The target is an Rrf2 family transcriptional regulator from Corynebacterium.

Target sequence: MNLTKFSDLGLRALMHMVGSGNARTTAREVAEAINAPRTHVSKVISRLTEFGIIDATRGRGGGITLVDGAEDYSVGAIVRFLEGPSPVIDCEHPHPCPFNVNCRLQHELAQAQEAFFASLDAVAIKDITPVRPQVPHQA

Starting nanobody, numbered sequentially rather than by an antibody scheme: QWQLVESGGGLVQAGGSLRLSCTASGFTGIIIRMGWYRQTAGNEREWVAFIIHVGFKVYADSVKGRFTISRDNAKNTVYLQMNSLKPEDTAVYYCAALAMGADTTSWGQGTPVTVSS

Computed backbone of the complex, before any changes:
Amino acid sequence: MNLTKFSDLGLRALMHMVGSGNARTTAREVAEAINAPRTHVSKVISRLTEFGIIDATRGRGGGITLVDGAEDYSVGAIVRFLEGPSPVIDCEHPHPCPFNVNCRLQHELAQAQEAFFASLDAVAIKDITPVRPQVPHQA
Amino acid sequence: QWQLVESGGGLVQAGGSLRLSCTASGFTGIIIRMGWYRQTAGNEREWVAFIIHVGFKVYADSVKGRFTISRDNAKNTVYLQMNSLKPEDTAVYYCAALAMGADTTSWGQGTPVTVSS
Repeated sequence: MNLTKFSDLGLRALMHMVGSGNARTTAREVAEAINAPRTHVSKVISRLTEFGIIDATRGRGGGITLVDGAEDYSVGAIVRFLEGPSPVIDCEHPHPCPFNVNCRLQHELAQAQEAFFASLDAVAIKDITPVRPQVPHQA
Repeated sequence: QWQLVESGGGLVQAGGSLRLSCTASGFTGIIIRMGWYRQTAGNEREWVAFIIHVGFKVYADSVKGRFTISRDNAKNTVYLQMNSLKPEDTAVYYCAALAMGADTTSWGQGTPVTVSS
């Protein structure tokens, strides 16, 4: 089981924004901070805005911030939203599996996939974000 | 033009219950998140609870376990069930909603809640 890069970037962006005290920022600044391509980070921020954890303001002087209470949002809820309805195995592609009816393998893998997401449902963003004091200016 | 219409406030004894409702009257489209802030005299508004359009709910620590937010999509209405009320819950409760594509949060006019000891 692998999370997509898209979900990974989403969690990194949120950890950065929570860890930075939720100062107004931009997708460019977030992409620089998490060392990721600007276009990919912009797409994941758009999805997180749709999810309802990021507030975005358009135009000059605009930017992004986390909504009130964002640090308490469930990691499991976020990952489920970003991953979408994707099964662990694809019984239809590249070719239909001859065991598709009553497939025990598909059932067991679906249970394992749900256990993976369920383990994250009780984890809040603040639980995975390090609390760090501002690093003093380096000489 | 659409607006948020709140109801359900009032006076209640400590330990009692109230249910607030907020309707997005005249709204068409998607509301990304909807819920409540509250404000006591001389203080800034503090967030209380929200529900987002995919159904996920979030609560401030001070109300967890006592307040429950729910939604009736057919009526564009959210409800805040407030149980085990304490005097410190006394405030004006403001409904707040963010519509998809909007630049700013829409606010209700506020509904007073008083919890007497």

All structures and effects described here come from computation, not from experiment.

In the computational model, does R33I+F56W in the binder tighten or loosen the complex? It loosens it, so the starting design remains the baseline. Binder R33 in CDR1 rests against target V67, and F56 in CDR2 lies across target Y73, S74 and A77. The variant cannot be placed reliably, leaving the share of each mutation unknown.

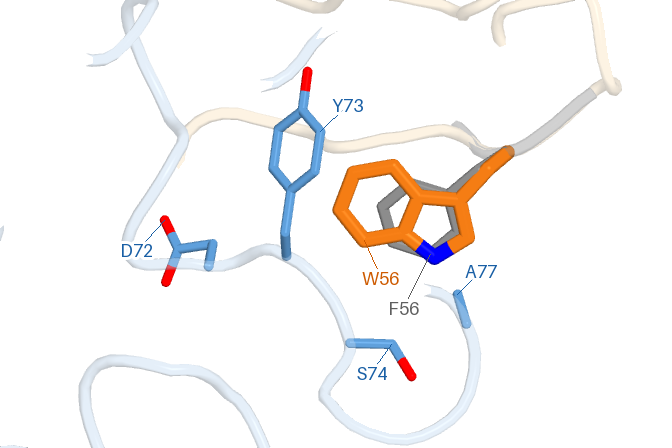
F56W is overlaid on the baseline pose near target Y73, S74 and A77, with the old side chain gray, the new one orange and target residues blue. Here and below, any dashes link polar atoms that lie close in one sampled model; the text follows the consensus of the predictions, so the two can differ.

I need a binder at least as good as the baseline. Does V54L+V58F clear that bar? No, it is predicted to fall far short. In CDR2, V54 touches target F51 and F81, while V58 meets target D72 and Y73. Both replacements are larger and may crowd the interface, but no dependable structure emerges to confirm this.

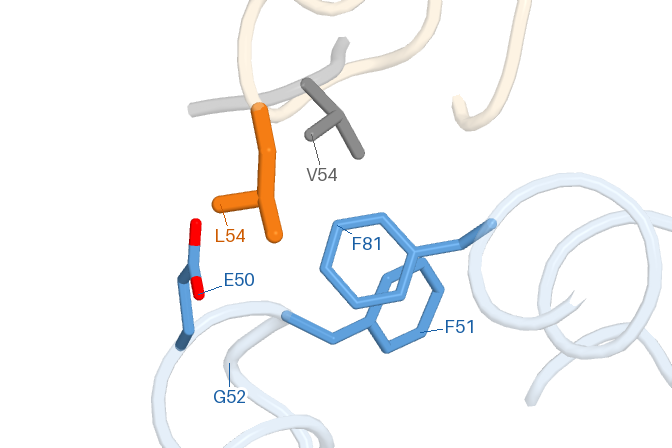
V54L is shown with target E50, F51, G52 and F81.

Can you tell me whether H53Y damages the interface? Yes, predicted binding suffers. H53 in CDR2 leans on target F51. The longer tyrosine may fit less well there, although the variant's placement is too uncertain to show why.

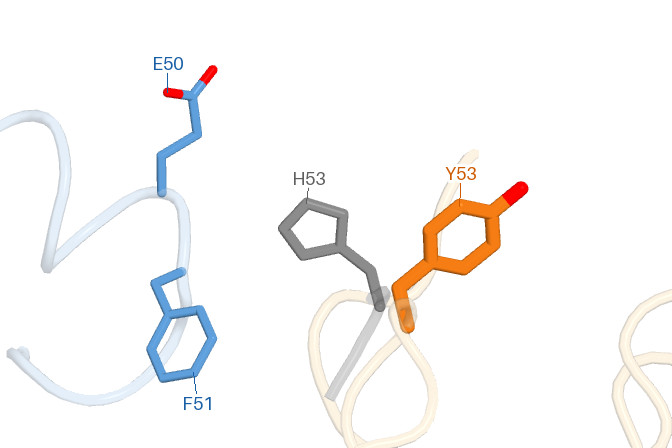
H53Y is shown beside target E50 and F51.

What is the effect of L98K on predicted binding? Positive, and strongly so. L98 in CDR3 has no lasting contact with the target, whereas lysine forms a salt bridge with target D55. Binder R33 now pairs with D55 too, and binder D61 with target K126. A long, positive side chain reaching an acidic partner probably drives the gain, and L98K joins the baseline.

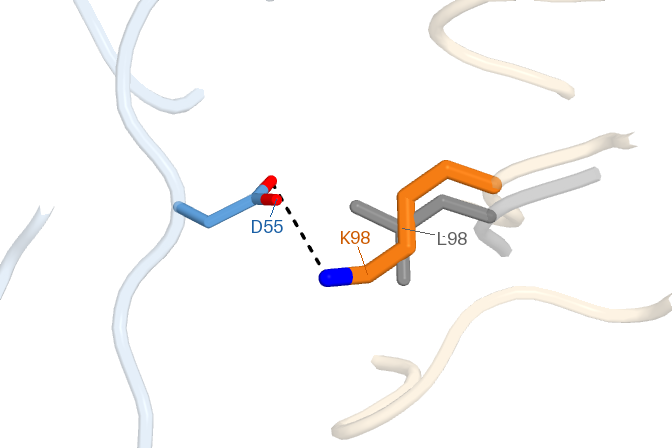
L98K is shown with target D55.

True or false: relative to the baseline, I32H+F56Y would favor binding. False; it is predicted to disfavor binding greatly. I32 in CDR1 only grazes target T49 through G52, while F56 sits against target Y73, S74 and A77. Both mutations add polar groups to hydrophobic positions, but the variant has no trustworthy bound structure and their effects cannot be separated.

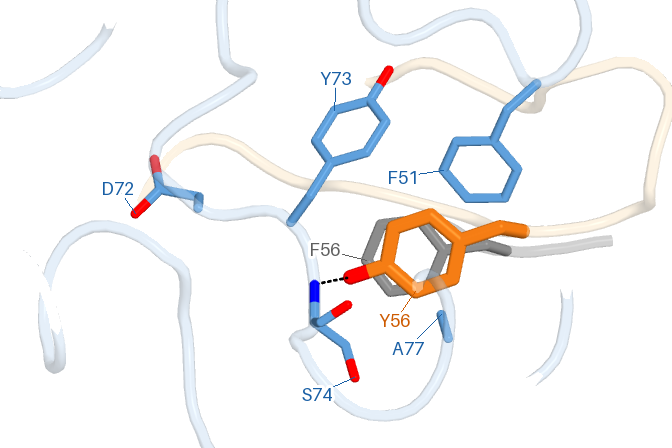
F56Y is shown among target F51, Y73, S74 and A77.

Could V54E give the binder a tighter hold on the target? No, the modelled hold is looser. Valine contacts target F51 and F81, and glutamate keeps only F81. The likely cost is a charge placed beside aromatic rings that offer it no partner, with the acidic target E50 also nearby.

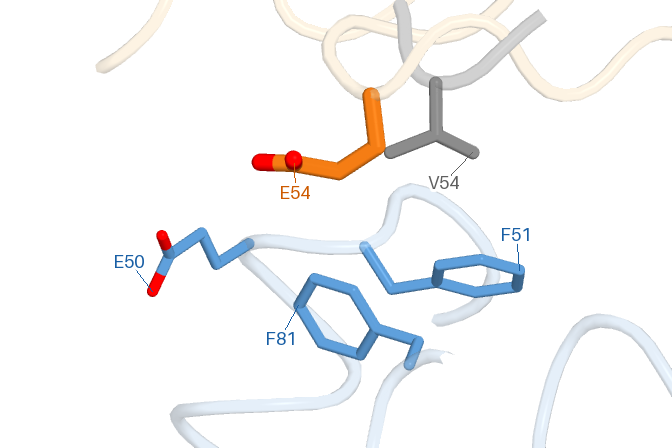
V54E is shown with target E50, F51 and F81.

Does I32H+V58M tighten or loosen the modelled complex? It loosens it considerably. Histidine replaces the isoleucine that skims target T49 through G52, and methionine lengthens the side chain facing target D72 and Y73. Their new contacts are unresolved. Both variants carrying I32H fare very poorly, which casts suspicion on it, but neither tests it alone.

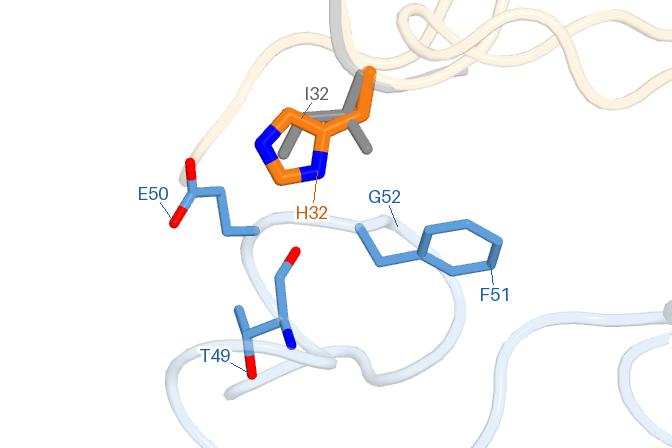
I32H is shown alongside target T49, E50, F51 and G52.

Does F56Y+D103S meet the standard set by the baseline? No, its predicted binding falls short. Y56 keeps the phenylalanine's contacts, reaches target F51 and hydrogen bonds to the backbone of target S74. In CDR3, S103 still brushes target T57 but gives up the aspartate's light contact with R58, and binder V58 loses target D72. Either mutation could be responsible; an added hydrogen bond does not guarantee a better design.

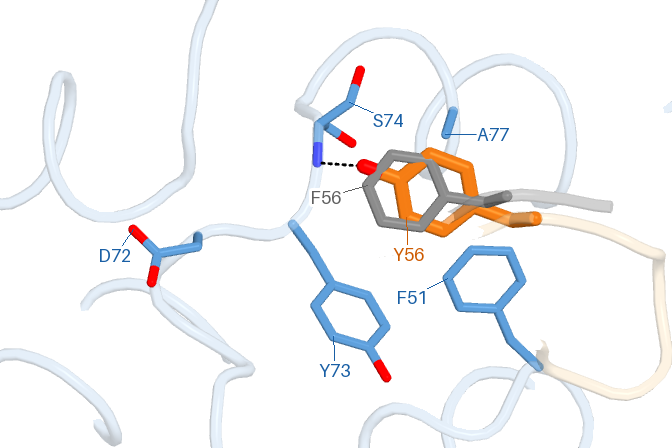
F56Y is shown with target F51, D72, Y73, S74 and A77.

Would F56I damage the interface? Yes, binding is expected to suffer. Isoleucine retains target A77 and picks up F51, but loses Y73 and S74. Hydrophobicity alone seems insufficient here: a side chain that branches right next to the backbone may have the wrong shape to reach target Y73.

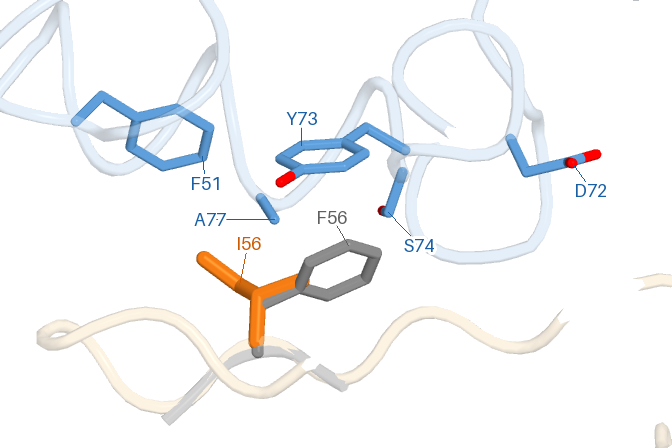
F56I is shown near target F51, Y73, S74 and A77.

How does V58N affect computed binding? Negatively, by a wide margin. V58 nestles against target D72 and Y73, and with asparagine the binder finds no convincing position. The two side chains are similar in size, which suggests that this spot needs a nonpolar surface against the tyrosine ring.

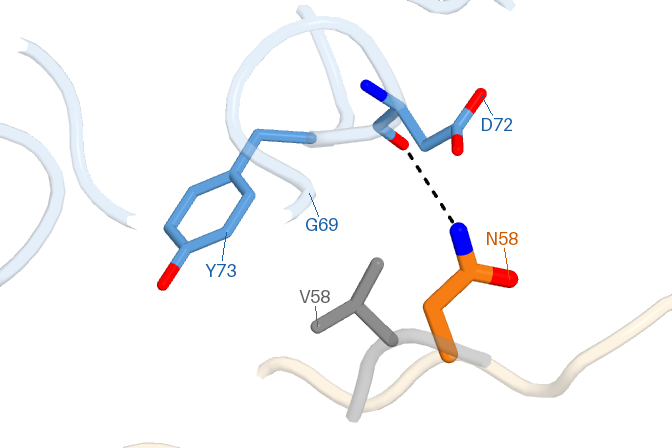
V58N is shown with target G69, D72 and Y73.

True or false: F56D would favor binding over the baseline. False; the prediction is much weaker binding. Aspartate keeps target A77 but loses Y73 and S74. It removes a broad nonpolar surface and adds a charge that is probably costly to shield from water, especially near target D72.

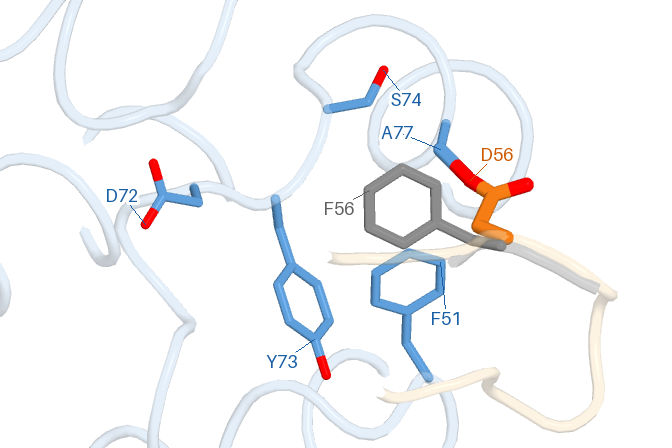
F56D is shown beside target D72, Y73, S74 and A77.

Could M100R+D103F strengthen the binder's grip? Yes, the predicted grip is tighter, and both CDR3 mutations enter the baseline. D103 only brushes target T57 and R58, whereas phenylalanine settles against A56, T57 and R58. M100 grazes target E50, and R100 has no consistent partner in this comparison. The new packing points toward D103F, but no variant isolates it, and the pair also makes the binder more positive against a largely acidic site.

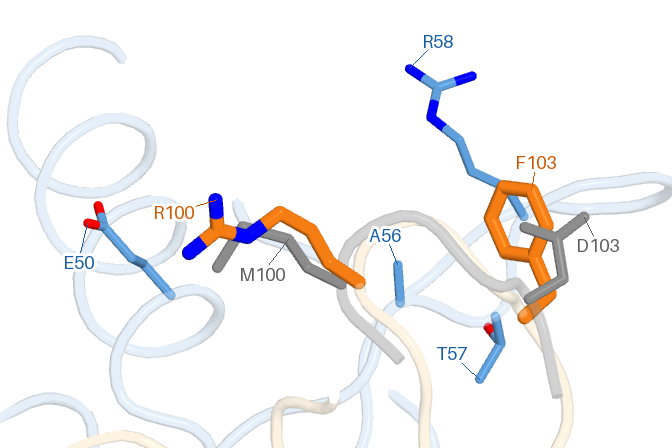
D103F and M100R are shown with target E50, A56, T57 and R58.

In the model, does I52N tighten or loosen the complex? It tightens it, and I52N is carried into the baseline. I52 in CDR2 lies against target F51 and Y73; asparagine instead hydrogen bonds to the backbone of F51. Binder H53 gains a hydrogen bond to target E50, binder I32 closes in on E50, and binder F50 meets target V67, while V54 leaves target F51. The small amide may let the surrounding residues seat better, outweighing the lost packing.

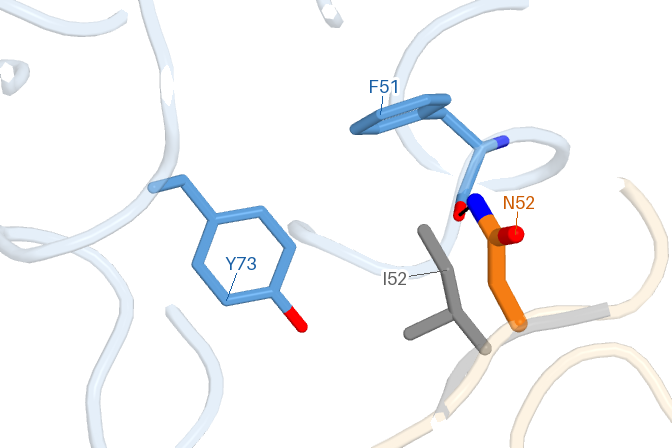
I52N is shown with target F51 and Y73.

I want to do no worse than the baseline. Does F56L qualify? Yes, it roughly matches it in predicted binding, though the baseline keeps F56. Phenylalanine at this stage touches target F51, Y73, S74 and A77, and leucine retains all but S74. Binder V54 regains target F51, while H53 loses target E50 and V58 loses target D72. Unlike isoleucine in an earlier baseline, leucine reaches Y73, suggesting that nonpolar shape matters more than aromaticity.

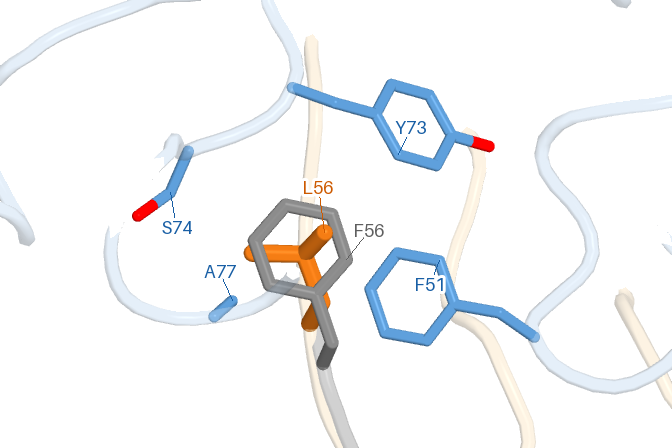
F56L is shown among target F51, Y73, S74 and A77.

Can you say whether F50Y+F56R harms the interface? Yes, predicted binding suffers badly. F50 in CDR2 rests on target V67 and D68, where an added hydroxyl may not fit, and arginine brings a charge to the patch around target F51, Y73 and A77. Both explanations are tentative, since the mutations come together and the variant's binding geometry is uncertain.

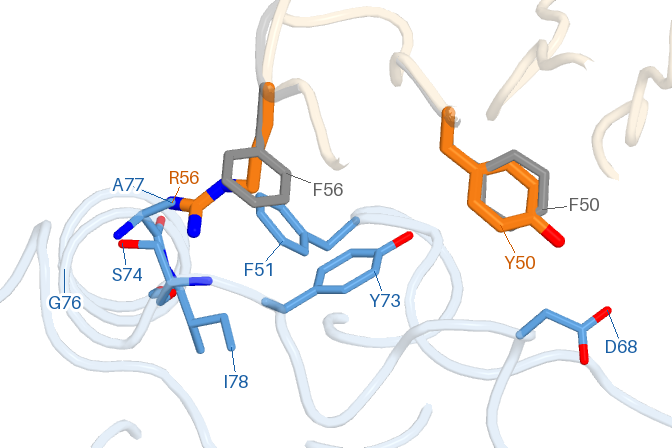
F56R and F50Y are overlaid on the baseline pose near target F51, D68, Y73, S74 and A77.

The highest-ranked design carries I52N+L98K+M100R+D103F. Its interface is modelled with confidence, and its predicted binding is far better than that of the start.

Its sequence is: QWQLVESGGGLVQAGGSLRLSCTASGFTGIIIRMGWYRQTAGNEREWVAFINHVGFKVYADSVKGRFTISRDNAKNTVYLQMNSLKPEDTAVYYCAAKARGAFTTSWGQGTPVTVSS

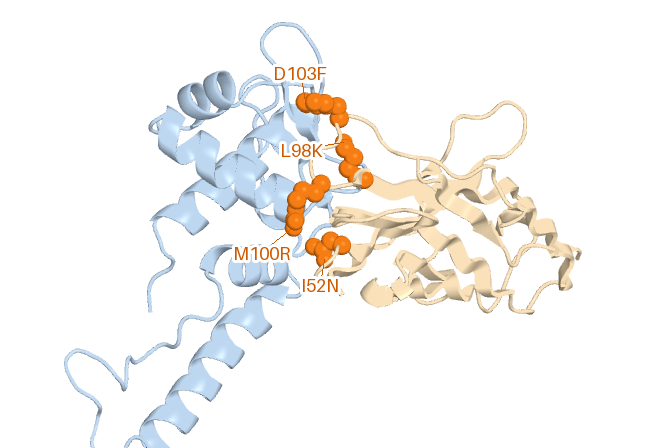
The whole final complex is shown with the target pale blue, the binder pale orange and the side chains that differ from the start as orange spheres.

Against this target, the predictions favor positive side chains facing the acidic residues D55 and E50. Binder K98 has the clearest support and shares target D55 with R33. In the final model, R100 also forms a salt bridge with target E50, although its own contribution is untested. A small polar residue is favored at binder position 52, where asparagine bonds to the backbone of target F51, and histidine is preferred to tyrosine at position 53, next to target E50.

The favored packing comes from phenylalanine or leucine at binder position 56, against target F51, Y73 and A77, and from a compact valine at 58, against target D72 and Y73. Binder F103 covers target A56 through R58, and F50 meets target V67 and D68. Framework residues Y37 and W47 also engage target D68, but are never varied.

The predictions argue against acidic side chains at binder positions 54 and 56, isoleucine at 56 and asparagine at 58. Bulkier residues at 58, histidine at 32, and tryptophan, tyrosine or arginine at 56 also warrant caution, though they appear only in combination with other mutations.